Client: The target is a universal stress protein from Pseudomonadota.

Target sequence: MYRRILIATDGSELAGKGLDHGLDLARAVGAKVVVVTVTEPWMPAFDDALALSADPDMQRQYKEGCERSAQRILADAAAQAASIGVECTTVHVPDGHPSDAIVHAAGEQGADLVVMASHGRRGLGKVLLGSQTEAVVARSTVPVLVVR

Starting minibinder: MKLKVKIIKREGDKYTVYYVTSEEELEIFIPPDLARIVVALAMADPGEDAEFFYGNLHIIVRYNDN

In silico complex, binder last:
């Protein structure tokens, strides 16, 4: 019996489809849900290096912005789960690489199913999965549901 | 109700395609509790295909969206 479904989301429209399907599935089978969002570490691109030197608090501001964004994403997901009577826990993984964080969270949370959106819309036409989703599929020890 | 499930089993560089039409046939490939999930999605019919990845299996519920 599936008891706990992990849904990974980045708050995008495509991830919203994964959240919709994952929550509907959880309701249908009586599972609890963990919604996970991952924010990446401060890694300024080459063009952003000068911003760091001009404002020593830039790393702190970045992390605080990630926290606010993650909390908004997770609050929206929790409200959606509550609206259909699905028990939901939310997790923000800061400073994480998405595929590593998702696989690790699934193990830590005792998830027996992972739900993710496909990222195959990068204009490549024949790409079935985005790179992060593909990495999760390759590494997951539990079934992965991919929603397009 | 008839299921329309396509299972792609990958073994190295080779793959085999199976077309599965019942829950009992699904249970040849996947655990019973996952088979129940696959059936539940097939019965819900949200208008989009569902794809599962489990080990070396790629499972497509309603592989034809027409």
């Amino acid at each position: 019996m599936y008891r706990r479904i992990l849904i990974a989301t980045d708050g995008s429209e495509l991830a919203g489809k994964g959240l919709d399907h994952g929550l509907d599935l959880a309701r249908a089978v009586g599972a609890k849900v963990v919604v996970v969002t991952v924010t990446e570490p401060w890694m300024p691109a080459f063009d952003d290096a000068l911003a760091l030197s001009a404002d020593p608090d830039m790393q702190r501001q970045y992390k605080e912005g990630c926290e606010r964004s993650a909390q908004r994403i997770l609050a929206d997901a929790a409200a959606q789960a509550a609206s259909i009577g699905v028990e939901c826990t939310t997790v923000h993984v800061p400073d994480g690489h998405p595929s590593d964080a998702i696989v690790h969270a699934a193990g830590e949370q005792g998830a027996d199913l992972v739900v993710m959106a496909s990222h195959g819309r990068r204009g490549l036409g024949k790409v079935l999965l985005g790179s992060q989703t593909e990495a999760v599929v390759a590494r997951s020890t539990v079934p992965v549901l991919v929603v397009r | 109700m008839k299921l329309k499930v396509k299972i792609i089993k990958r073994e190295g560089d080779k793959y085999t395609v199976y077309y599965v039409t019942s829950e009992e046939e699904l249970e040849i490939f996947i655990p019973p509790d996952l088979a129940r999930i696959v059936v539940a999605l097939a019965m819900a019919d949200p208008g989009e295909d569902a794809e599962f990845f489990y080990g070396n299996l790629h499972i497509i519920v309603r592989y034809n969206d027409n």

Consultant: All structures and binding effects here are computed, not measured.

Client: Binder L34, in helix 2, rests against target Y2 and P143. Would the L34F variant be preferred over the starting design?

Consultant: No, the start is predicted to bind better. The variant has no reliable pose, so contacts cannot explain why.

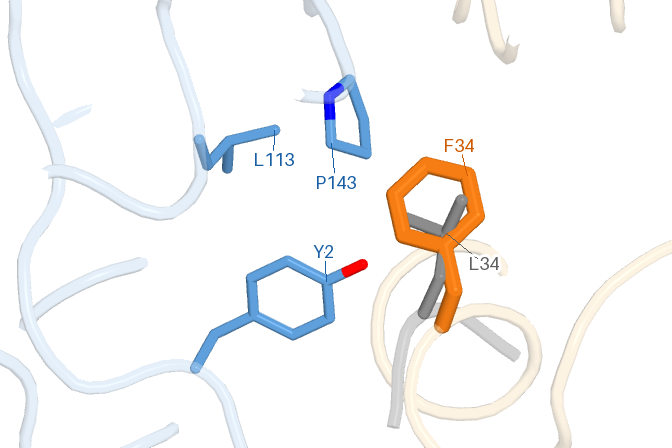
L34F with target Y2, L113 and P143, showing the old side chain in gray, the new in orange and target residues in blue. In every panel, a dashed line is a polar contact in that particular model; the text follows the consensus of the predictions, so the two can differ.

Client: Binder F53, in strand 3, touches target L129, V137 and V146 and pairs backbones with V144. Does F53R make a better binder?

Consultant: No, a far worse one in the predictions, with no dependable pose. Arginine probably brings a charge to a patch that suits a nonpolar ring.

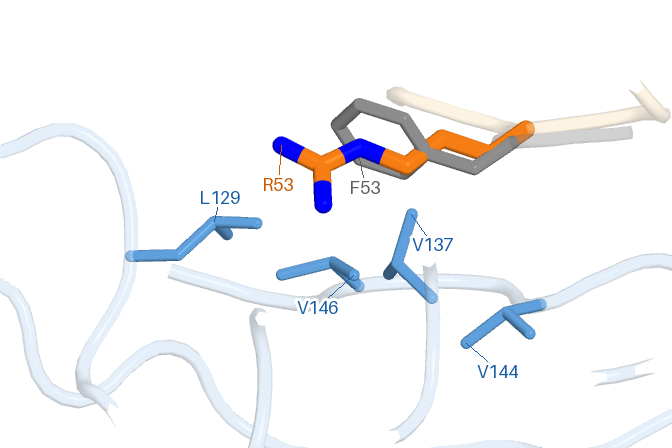
F53R, laid onto the earlier pose, with target L129, V137, V144 and V146.

Client: Binder A40 has no steady contact, and A50 only grazes target L145. Does A40I with A50M undermine what the start does well?

Consultant: No, predicted binding improves greatly, making this the current lead. M50 reaches target H21, L145 and V147, while I40 brushes target L25, A28 and V29. Binder E48 now meets target K17, and binder D49 forms a backbone hydrogen bond with target R148. The larger side chains plausibly fill empty space, though neither edit can be credited alone.

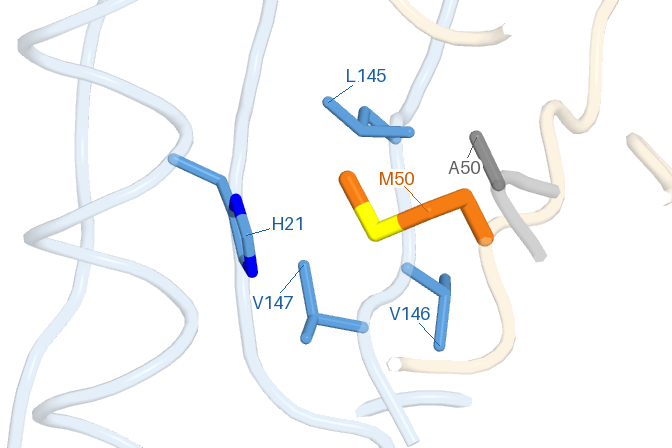
A50M with target H21, L145, V146 and V147.

Client: Binder L41, in helix 2, contacts target L145. Does L41F favor binding or disfavor it?

Consultant: It strongly disfavors predicted binding. F41 touches target H21 and L145, but binder F52 loses target L113. The ring may crowd the neighboring packing.

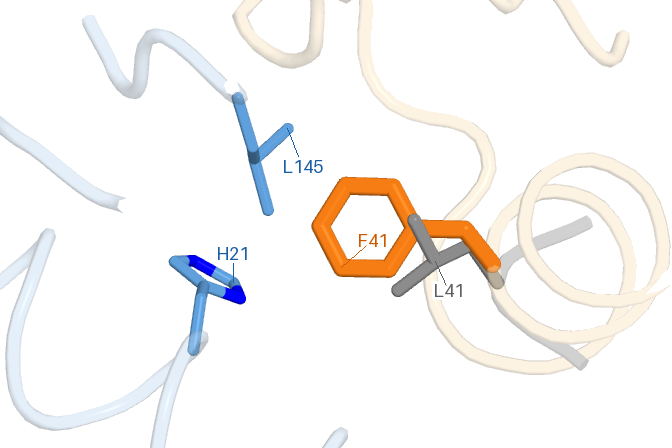
L41F with target H21 and L145.

Client: Should I expect L41S, replacing that same leucine beside target L145, to leave binding intact or change it?

Consultant: Expect a change for the better; this becomes the current lead. S41 hydrogen-bonds to target H21, binder I37 gains target V29, and binder I40 settles against target L25 and V29. The binder gives up E48's contacts with target K17 and H21, and D49's backbone bond. A small polar residue may let the helix sit closer.

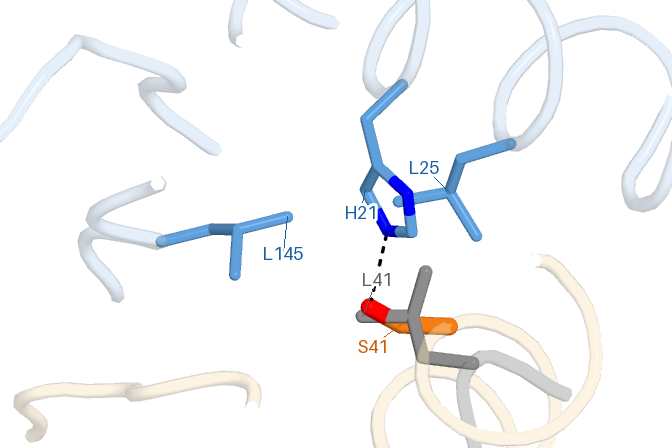
L41S with target H21, L25 and L145.

Client: Binder I40 touches target L25 and V29, while binder E51 pairs backbones with target V146 and forms a salt bridge with R148. Would I40M with E51G be preferred over the current lead?

Consultant: No, the lead is predicted to bind far better. M40 touches target A28 and V29, G51 keeps only the backbone bond, and binder F52 loses target L113. The missing salt bridge and a floppier strand may both contribute, as may the altered helix packing.

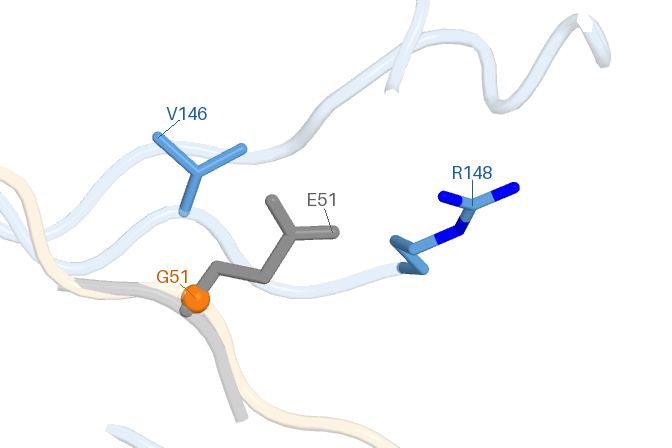
E51G with target V146 and R148.

Client: Binder L34 still meets target Y2 and P143. Does L34F make the current lead a better binder?

Consultant: No, predicted binding is about the same, so the lead stays. F34 keeps both partners; binder E51 gains target V127, while binder F52 loses target L113. This edit's earlier cost apparently depends on the surrounding sequence.

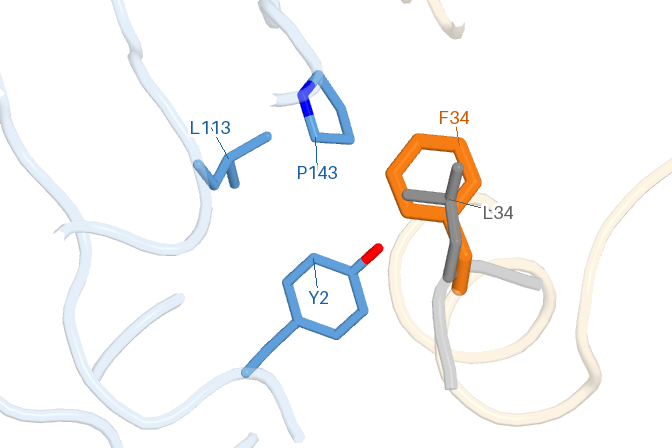
L34F with target Y2, L113 and P143.

Client: Binder D33 touches target M1 and Y2 and hydrogen-bonds to M1's backbone; binder I40 lies against target L25 and V29. Does D33F with I40W undermine the current lead?

Consultant: Yes, predicted binding falls sharply. F33 retains only target Y2, and W40 meets target D24, L25 and A28. Binder I37 and F52 lose target V29 and L113, respectively. The lost hydrogen bond or tryptophan's bulk could be responsible.

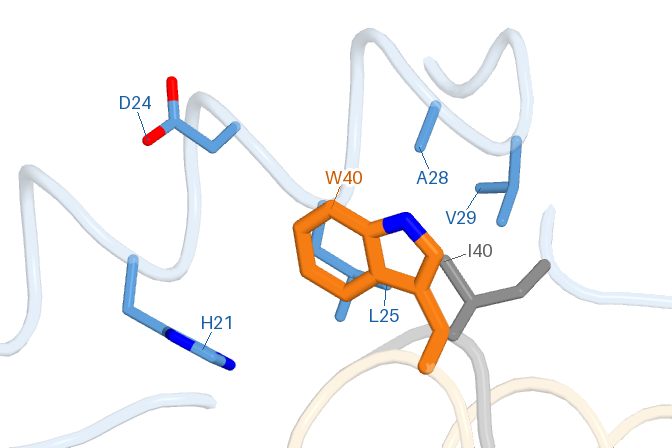
I40W with target H21, D24, L25, A28 and V29.

Client: Binder F52, in strand 3, sits on target L113 and L145. Does F52K favor binding or disfavor it?

Consultant: The predictions heavily disfavor it. No trustworthy pose emerges, but those leucines would presumably offer nothing to offset burying lysine's charge.

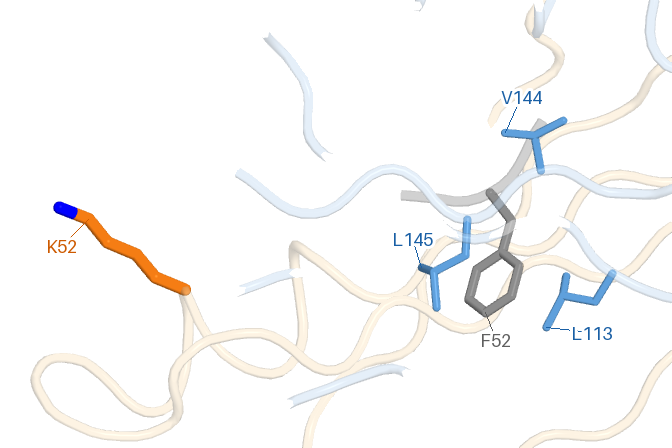
F52K, laid onto the earlier pose, with target L113, V144 and L145.

Client: Binder L34 contacts target Y2 and P143, and binder S41 bonds to target H21. Should I expect L34Y with S41F to leave binding intact or change it?

Consultant: Expect a large change for the worse. The pose shifts: Y34 bonds to target T141's backbone and touches V142 and P143, while F41 meets target I5, L25, V29 and L113. Despite other new contacts, binder D33 and I37 lose target Y2, and the bond to target M1 breaks. The added bulk may displace the helix.

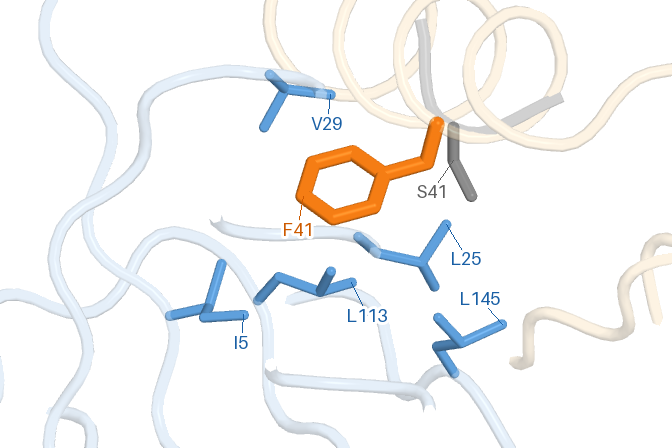
S41F, with the old binder laid onto the new pose, beside target I5, L25, V29, L113 and L145.

Client: Binder I37, in helix 2, touches target Y2, L25 and V29; binder loop residue D45 skims target H21. Would I37V with D45T be preferred over the current lead?

Consultant: No; neither design is predicted to bind better, so the lead stays. V37 loses target V29, while T45 rests against target H21. The effects may be small or may cancel.

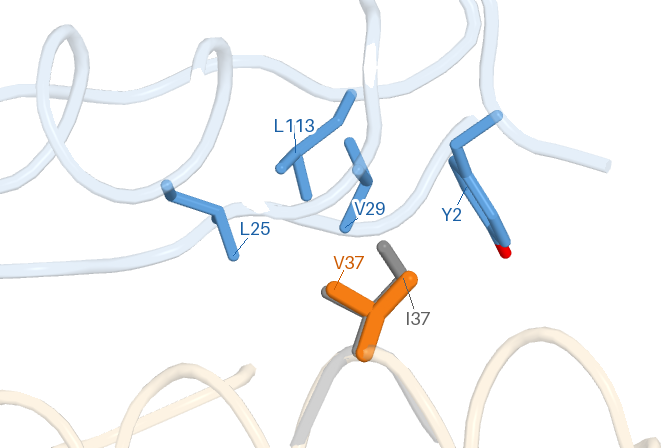
I37V with target Y2, L25, V29 and L113.

Client: Binder Y54, in strand 3, leans on target P143. Does Y54I make a better binder?

Consultant: No, it is much the same in the predictions, and Y54 stays. I54 also touches that proline, suggesting the contact needs no aromatic ring.

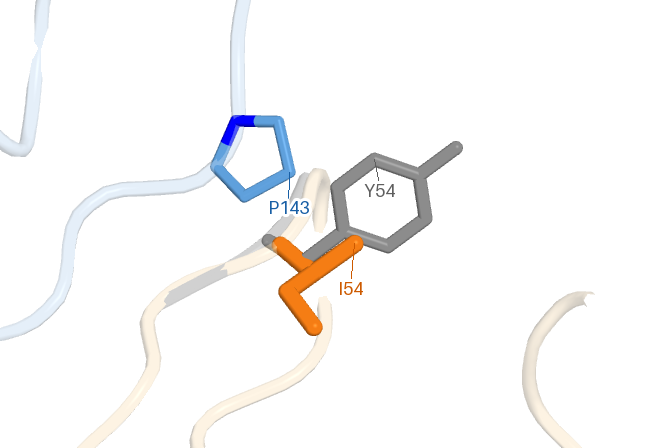
Y54I with target P143.

Client: Binder I40 contacts target L25 and V29, and binder M50 now rests on target H21. Does I40Q with M50P undermine the current lead?

Consultant: Yes, modelled binding is far worse. Q40 keeps only target V29, and P50 merely grazes target H21, L145 and V146. Glutamine is polar and proline disrupts strand hydrogen bonding, so either could be at fault.

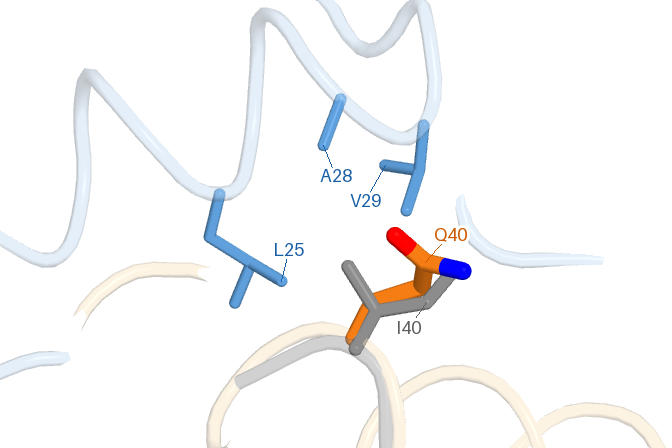
I40Q with target L25, A28 and V29.

Client: Binder L34 touches target Y2 and P143, and binder I37 touches target Y2, L25 and V29. Does L34K with I37V favor binding or disfavor it?

Consultant: It strongly disfavors computed binding, and the pose is uncertain. Since I37V is tolerated alongside D45T, lysine at a nonpolar contact is the likelier cause, though it is not tested alone.

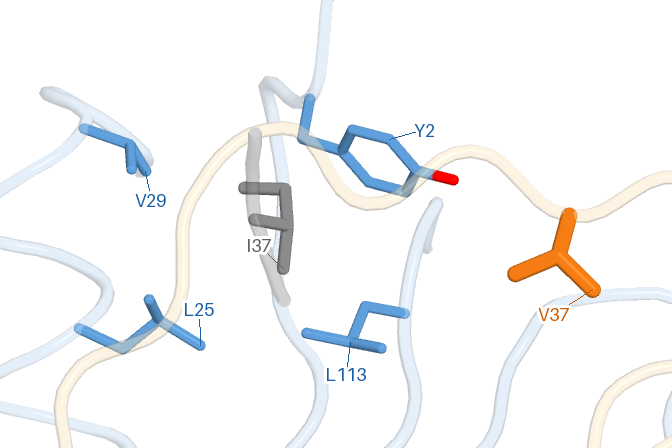
I37V, laid onto the earlier pose, with target Y2, L25, V29 and L113.

Client: Should I expect I37F, at that same contact with target Y2, L25 and V29, to leave binding intact or change it?

Consultant: Expect it to become much worse. F37 keeps those partners and adds target L113, but binder D33 loses target Y2 and binder I40 loses target L25. The ring probably pushes its neighbors away.

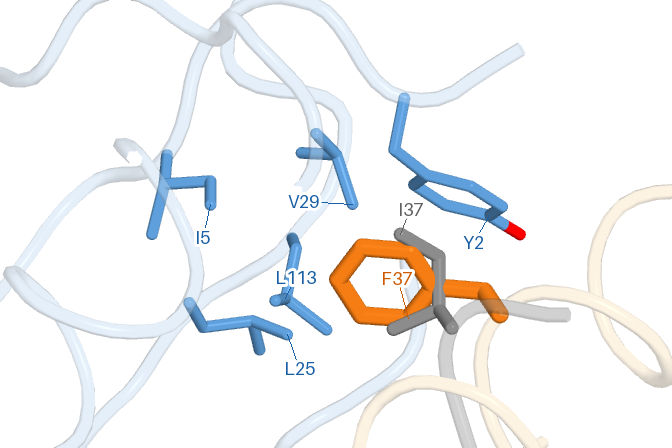
I37F with target Y2, I5, L25, V29 and L113.

Client: Binder D45 brushes target H21, and binder F52 covers target L113 and L145. Would D45I with F52M be preferred over the current lead?

Consultant: No, the lead is predicted to bind far better. The variant cannot be placed reliably. Losing the ring may matter, as with F52K, but D45I could contribute too.

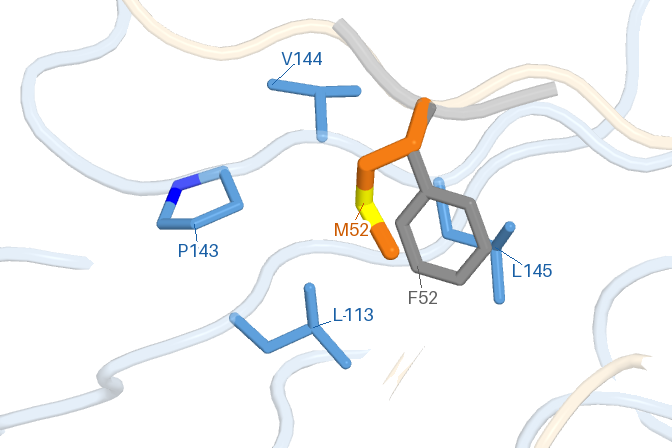
F52M with target L113, P143, V144 and L145.

Client: Binder A44, in helix 2, scarcely reaches target H21, which binder M50 contacts. Does A44E with M50I make a better binder?

Consultant: No, predicted binding is about equal, so the lead stays. I50 keeps target H21, while E44 touches the like-charged target D24. Added contact may offset the repulsion.

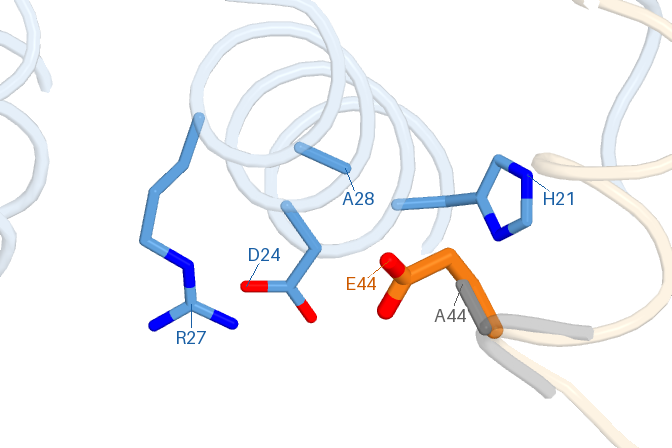
A44E with target H21, D24, R27 and A28.

Client: Which design ranks best overall?

Consultant: The one carrying A40I, L41S and A50M. It is predicted to bind far better than the start, with a confidently modelled interface.

Its sequence: MKLKVKIIKREGDKYTVYYVTSEEELEIFIPPDLARIVVISAMADPGEDMEFFYGNLHIIVRYNDN

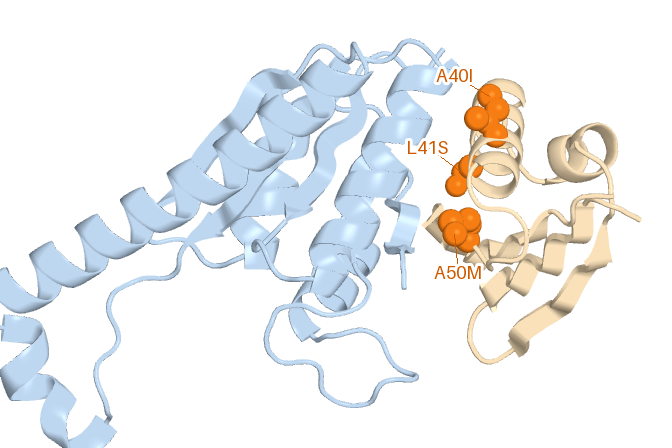
The final complex, with the target pale blue, the binder pale orange and side chains that differ from the start as orange spheres.

Client: What does this target want from a binder?

Consultant: The predictions favor a strand paired with the backbone of target V144 and V146. Along it, they favor binder F52 against target L113 and L145, binder F53 against target L129, V137 and V146, and binder E51 opposite target R148. Binder positions 50 and 54 appear more permissive, both accepting isoleucine.

On the binder's helix, they favor medium-sized nonpolar side chains at 34, 37 and 40, covering target Y2, P143, L25 and V29. Binder D33 adds a hydrogen bond to target M1, and the small, polar S41 adds one to target H21.

They argue against positive charges at binder 52, 53 and probably 34, and against bulky rings at 37, 41 and possibly 40. Glycine and proline in the strand also look risky, though each appears only alongside another edit.